Side-chain replacements in a minibinder against a cupin barrel domain

The site on the Cupin 2 conserved barrel domain protein from Aminobacteriaceae posed a mixed chemical problem. Its strands and glycine-rich loops presented backbone groups, leucines and charges of both signs close together, so a binder had to cover nonpolar surface while accommodating polar neighbors. All structures and outcomes described here were computational predictions, not laboratory measurements.

Target sequence: MIICKDRQQKLKKDNPAGGTGSLHCLYAIPKGEGFSGSSFSMIGTMTLEPGASIGAHLHENDEECFVILSGEGLYEENDGTLHKVCAGDVTLTFRGERHGLSNTGKEPLVFIAMIVQ

Starting minibinder: DLEGVDTSKATLDEALEYLNQLTGVIAANAPGNDEIEDLLRRAQNYLKSGKAHAAAEKDPDIRKRMAQAVLNARKQFYEGLREALEEAARRQ

The two are predicted to dock like this:
């Protein structure tokens, strides 16, 4: 199956997970619109504007992966520790874990997000 | 918007010192609440690592953005702590 870029759903989230600013989502698979029998519950290309953040939040029953494509920021791990992230970095959040992401740079922070359940 | 004066480092040091003192007081007076202890531990890790990243950042504009983001998170930690204390009181 191929999901062409021009058929993907755009959404703007303000203050995502209690964060700041806006997150621009380009969903290949919007949350709640996964295919029958698939573990993929969300796939999207995300853009976090300079100064914007996704607040720390719990993944109770799913796992999330970020693949950083461009920009830089601070990633909050489950224990609250901040790590600098940049292009090429991959983050994993397992079931029962918390994470967050802040764009502290001057450029858009662009990443792929995937949720599996 | 402030200039690249090193006041943000002093403010982060004060914030971490306050959180360390608060952690000690709560641990001495309300031990054994796993939710509160976990929240305090996450807040300490956040501020300590945020301070370290800001101190290592050579670009003064990015250093300032890092320091401001870390300081702004204090509000969320204190709100979360208040909520956890209120929830603990309701379970009595």
């Amino acid at each position: 199956m191929i999901i062409c870029k021009d058929r993907q759903q755009k959404l703007k989230k303000d203050n995502p997970a209690g964060g700041t600013g806006s997150l621009h989502c380009l969903y290949a698979i919007p949350k709640g619109e996964g295919f029958s029998g698939s573990s993929f519950s969300m796939i999207g290309t995300m853009t976090l504007e300079p100064g914007a953040s996704i607040g720390a939040h719990l993944h109770e029953n799913d796992e999330e992966c970020f693949v950083i494509l461009s920009g830089e920021g601070l990633y909050e791990e489950n224990d609250g520790t901040l790590h600098k992230v940049c292009a090429g970095d991959v983050t994993l959040t397992f079931r029962g874990e918390r994470h967050g992401l802040s764009n502290t740079g001057k450029e858009p922070l662009v990443f792929i997000a995937m949720i599996v359940q | 918007d402030l200039e690249g004066v090193d006041t943000s480092k002093a403010t982060l040091d004060e914030a971490l010192e306050y959180l360390n003192q608060l952690t000690g007081v709560i641990a001495a007076n309300a031990p054994g609440n796993d939710e509160i202890e976990d929240l305090l531990r996450r807040a300490q890790n956040y501020l300590k690592s945020g301070k370290a990243h800001a101190a290592a950042e050579k670009d003064p504009d990015i250093r300032k953005r890092m320091a401001q983001a870390v300081l702004n998170a204090r509000k969320q930690f204190y709100e979360g702590l208040r909520e956890a204390l209120e929830e603990a009181a309701r379970r009595q």

The 92-residue starting design met the target mainly through helices 2 and 3. Each variant was built on and compared with the reference, meaning the best design up to that point. Residues belong to the binder unless assigned to the target.

(1) With R42M, N45E, S49V and R65E, the variant underperformed the starting design by a wide margin in silico. No reliable binding mode was predicted. On helix 2, N45 and S49 had hydrogen-bonded to the backbone of target D79 and L82, and valine had no hydroxyl to replace that of serine. E45 may also have been repelled by target D79, although the four effects were inseparable.

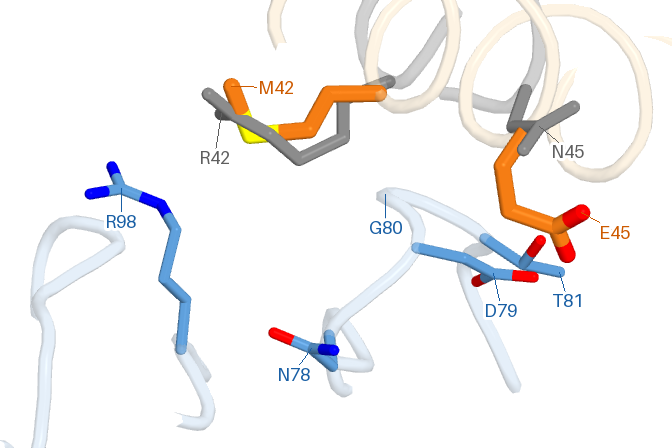
R42M and N45E overlaid on the reference pose near target D79, G80 and R98, with old side chains gray, new ones orange and target residues blue. Here and below, any dashes link polar atoms that lie close in one sampled model; the text follows the consensus of the predictions, so the two can differ.

(2) The combination of N45S, H53N, D59S and D61Y was expected to be a much weaker binder. H53, on helix 2, had rested against target L74, L82, H83 and K84, while D59 and D61 had formed salt bridges with target K106. The variant could not be placed with confidence, possibly because it gave up both a ring and the acidic partners of that lysine.

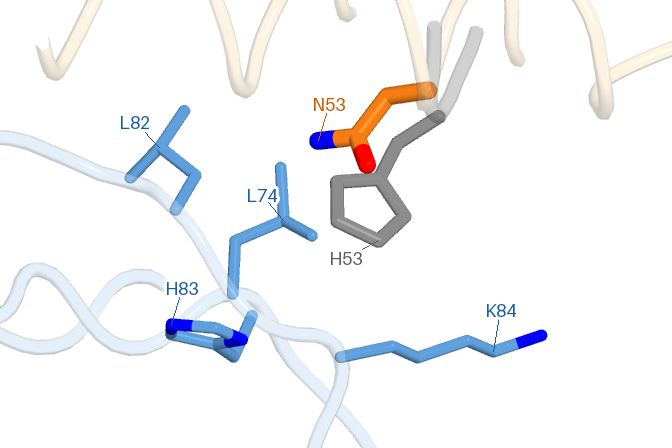
H53N overlaid on the reference pose beside target L74, L82, H83 and K84.

(3) R41N, G50D, D61E and A69E together underperformed heavily in silico, and the binding mode became uncertain. D61E preserved the charge facing target K106, and the other three positions had only grazed the target. One plausible cost was the arrival of carboxylates beside target L82 and T104, where they may have been partly shielded from water.

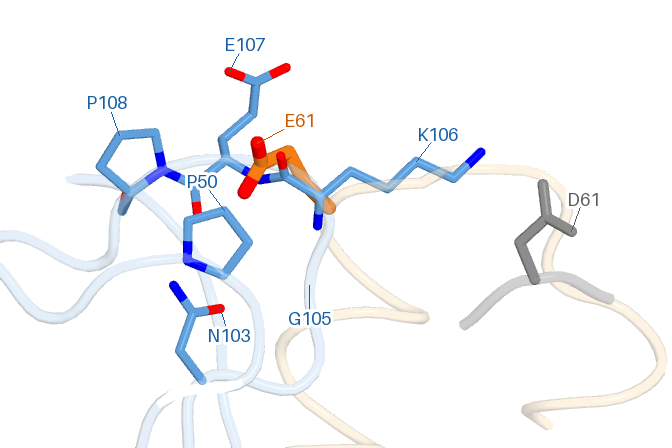
D61E overlaid on the reference pose near target G105, K106 and E107.

(4) Much weaker binding was predicted for Y46H, D59K, R65E and Q76I, with no dependable model of the complex. Y46, on helix 2, had lain against target E76 and L82, and histidine offered a smaller, more polar ring. D59K turned a partner of target K106 into a like charge, and isoleucine lacked the amide with which Q76 could bond to target G18. Any of these could have contributed.

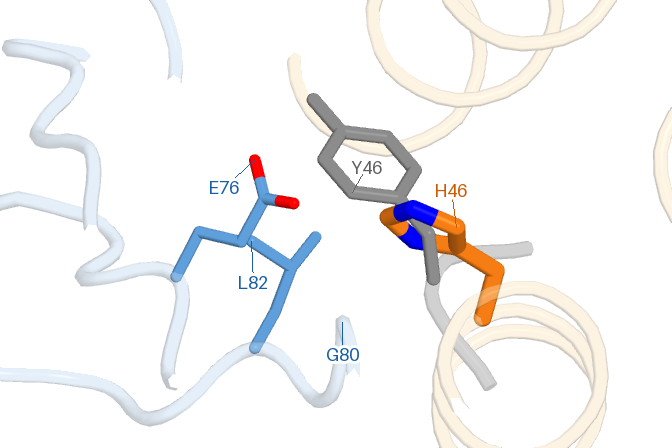
Y46H overlaid on the reference pose with target E76, G80 and L82.

(5) The variant carrying E57Q, I62T, R65P and Q76E greatly underperformed in silico and yielded no trustworthy pose. E57Q removed the charge needed for a salt bridge with target K84, and I62T shrank a side chain that had touched target K106. Proline, which lacks a backbone NH, may also have distorted helix 3 where R65 had met target T104 and G105.

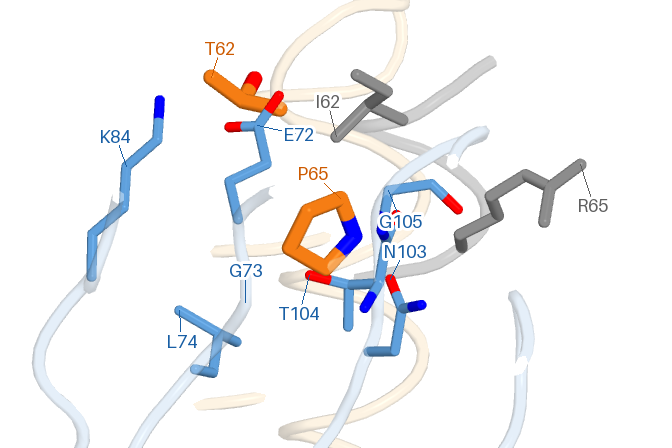
R65P and I62T overlaid on the reference pose near target N103, T104 and G105.

(6) R41L alone left predicted binding essentially unchanged. Arginine and leucine both made only glancing contact with target D79, suggesting that this helix 2 position drew little benefit from a positive charge. Elsewhere, E57 no longer lay close to the like-charged target E72. The starting design remained the reference.

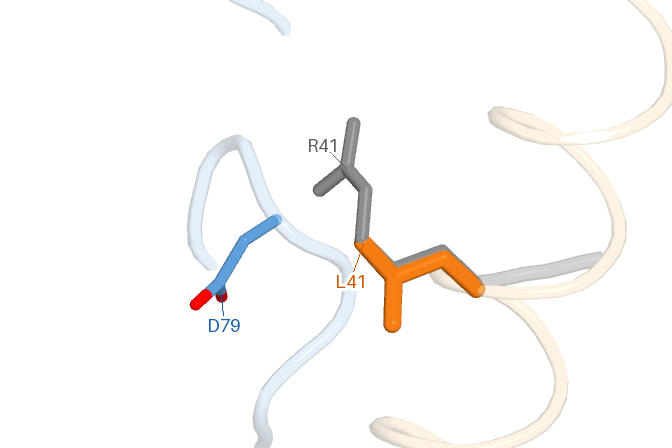
R41L next to target D79.

(7) Combining N45K, I62V, R65P and Q76V gave what was expected to be a far weaker binder, whose position on the target was unresolved. N45 and Q76, both hydrogen-bonded to target backbone in the reference, lost their amides. The proline in helix 3 was again a suspect, but it was never tested alone.

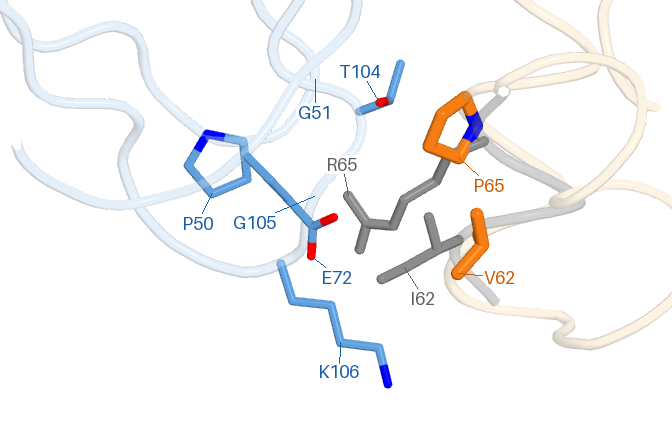
R65P and I62V overlaid on the reference pose near target T104, G105 and K106.

(8) G50V outperformed the reference in silico. Glycine on helix 2 had scarcely reached target L82, whereas valine packed against it, probably filling a gap with nonpolar surface. R65 also gained contact with target P50 and G51, and N72 formed a hydrogen bond to the backbone of target G18. The gain came despite the loss of the E57 salt bridge to target K84 and the H53 contact with target H83. This variant became the reference.

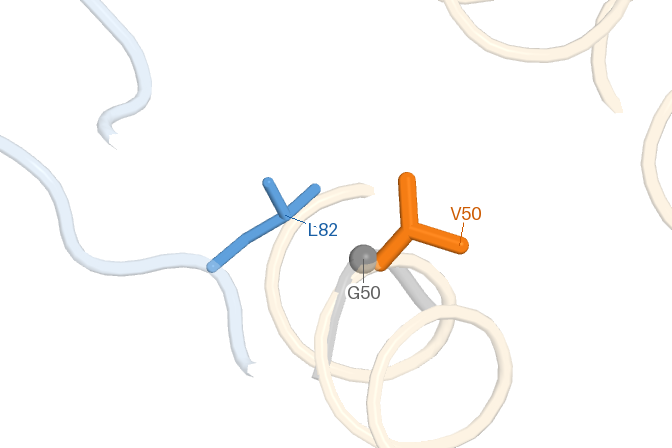
G50V next to target L82.

(9) With A10V, P31E, A56E and I62S added, the design was expected to be a stronger binder. On helix 3, I62 had leaned on target K106, whereas S62 hydrogen-bonded to the backbone of target T104. D59 now packed against target K106, and M66 lost contact with target T104. The other three positions had no persistent target contact before or after. The new hydrogen bond was a plausible explanation, but I62S was not isolated, and all four replacements were carried into the new reference.

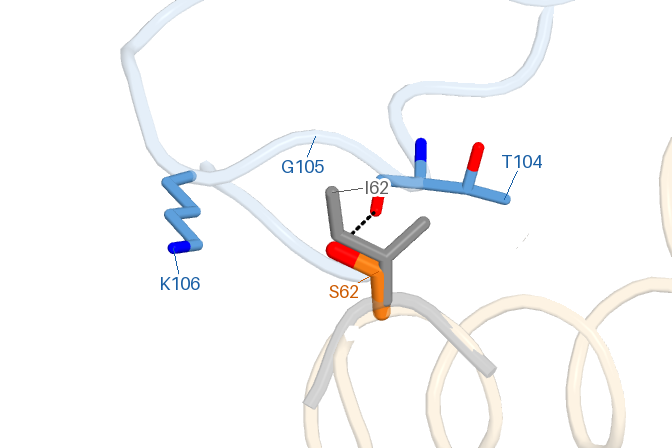
I62S with target T104, G105 and K106.

(10) R42N, V50E, D59P and F77T underperformed sharply in silico, leaving no credible pose. R42 had stretched across target D79, G80 and R98, a span that asparagine was probably too short to cover. V50E put a charge beside target L82, and D59P removed a salt-bridge partner of target K106, so several losses may have combined.

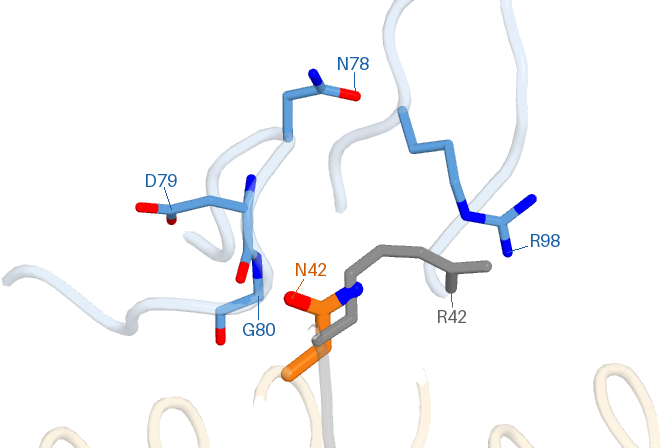
R42N overlaid on the reference pose near target D79, G80 and R98.

(11) R65K performed on a par with the reference in silico and was not adopted. Lysine kept the packing against target P50, G51 and T104 but lost arginine's hydrogen bonds to the backbone of target T104 and G105. D59 also stopped packing against target K106. Those hydrogen bonds therefore appeared dispensable.

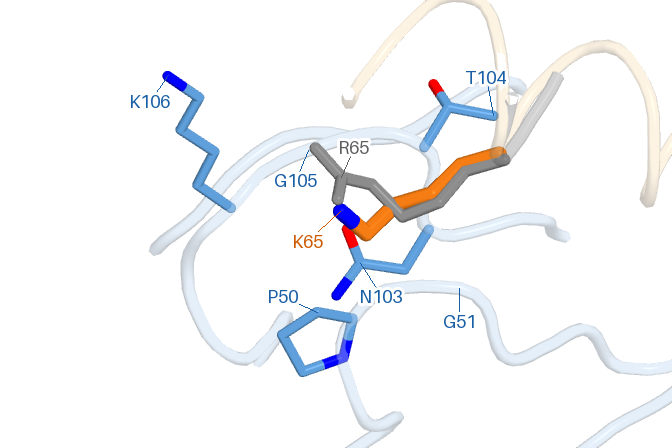
R65K among target P50, G51, T104 and G105.

(12) A far weaker binder was expected from N45E, Y46N, N72S and Q76W, and no convincing complex emerged. On helix 3 of the reference, N72 had bonded to the backbone of target G18, and Q76 to that of target A17 and A56. Serine may have been too short and tryptophan too bulky for these loops, but the simultaneous helix 2 changes prevented attribution.

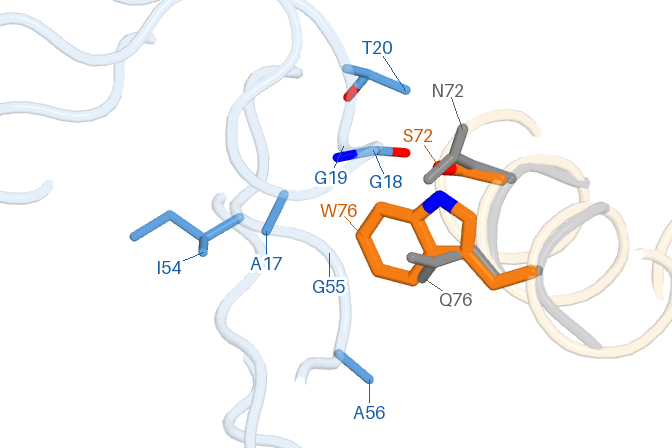
Q76W and N72S overlaid on the reference pose near target A17, G18, G19 and A56.

(13) Y46E, on its own, underperformed severely in silico. Tyrosine had packed against target E76 and L82 and made a main-chain hydrogen bond with target G80. Glutamate still touched target L82, but it lost that bond and placed a negative charge near target E76. Repulsion and loss of the ring probably both mattered, and renewed contact between M66 and target T104 did not compensate.

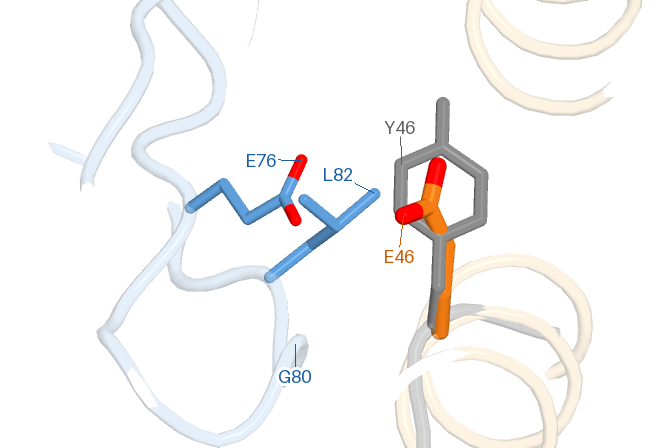
Y46E with target E76, G80 and L82.

(14) Y46K, S49T, D59N and Q76H were together expected to give a much weaker binder. K46 formed a salt bridge with target E76 but lacked the main-chain bond to target G80, while T49 retained the contacts of serine. N59 lost the salt bridge to target K106, and H76 bonded to target G18 instead of target A17 and A56. A complementary charge at position 46 was thus insufficient in this combination.

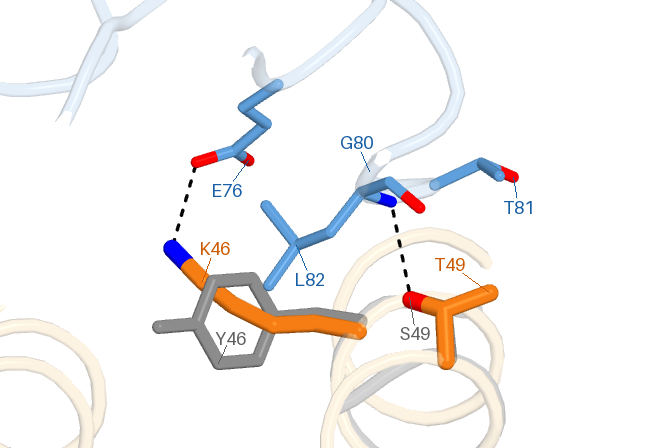
Y46K and S49T with target E76, G80, T81 and L82.

(15) R65L was expected to bind about as well as the reference, which was retained. Like lysine, leucine packed against target P50, G51 and T104 without arginine's hydrogen bonds, and D59 again lost its packing on target K106. Since an uncharged side chain served comparably, aliphatic contact seemed to matter more here than charge.

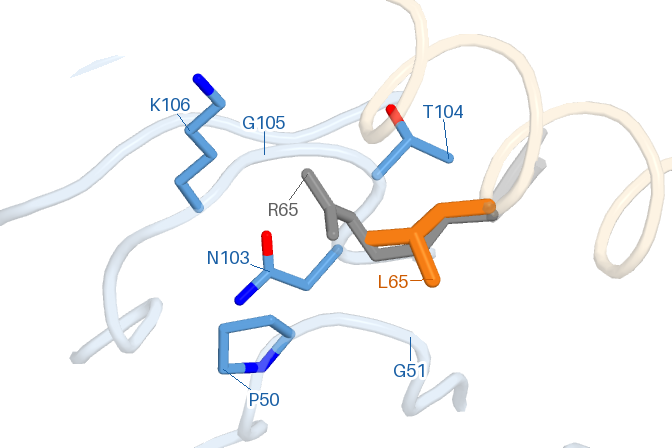
R65L among target P50, G51, T104 and G105.

(16) The variant with R42K, N45I, Y46F and S49E underperformed by a large margin in silico. F46 preserved the contacts of tyrosine, including the bond to target G80, and K42 shifted to target N78 and D79. I45 and E49 still touched the target but no longer bonded to the backbone of target D79 and L82. On helix 3, the bonds from N72 to target G18 and from Q76 to target A17 also disappeared. Lost hydrogen bonding was a likely cause, though no single replacement could be blamed.

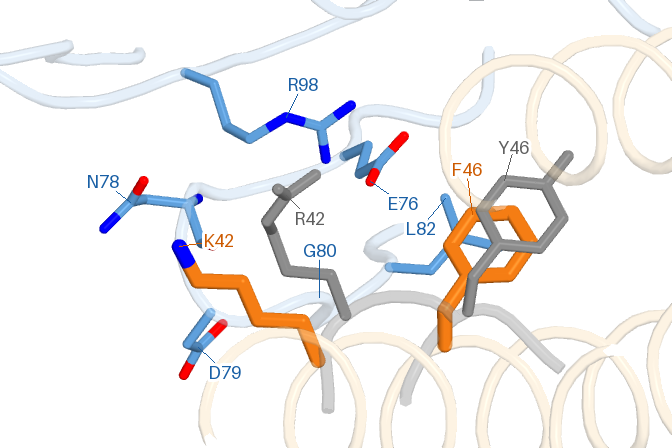
R42K and Y46F with target E76, N78, D79, G80 and L82.

The best design overall was variant 9, which carried A10V, P31E, G50V, A56E and I62S. It had a confidently predicted interface and was expected to be a far stronger binder than the starting design.

Final sequence: DLEGVDTSKVTLDEALEYLNQLTGVIAANAEGNDEIEDLLRRAQNYLKSVKAHAAEEKDPDSRKRMAQAVLNARKQFYEGLREALEEAARRQ

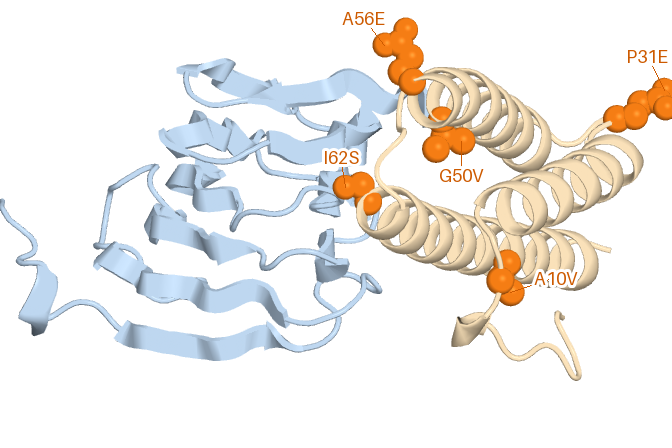
The final complex, with the target pale blue, the binder pale orange and side chains that differ from the start shown as orange spheres.

The predictions favored a binder that covered target L82 and hydrogen-bonded to the surrounding backbone. Single replacements gave the clearest evidence: valine was preferable to glycine at position 50, tyrosine was far preferable to glutamate at 46, and position 65 accepted arginine, lysine or leucine, all offering aliphatic surface. Position 41 tolerated leucine.

Less certain, because they came from combined replacements, were preferences for a long side chain at 42, a ring at 53, an acid at 59 facing target K106, and polar side chains able to reach target backbone at N45, S49, S62, N72 and Q76. The predictions argued against an acid next to target E76 and, more tentatively, against charge beside target L82, proline in helix 3 and removal of several backbone-binding side chains at once.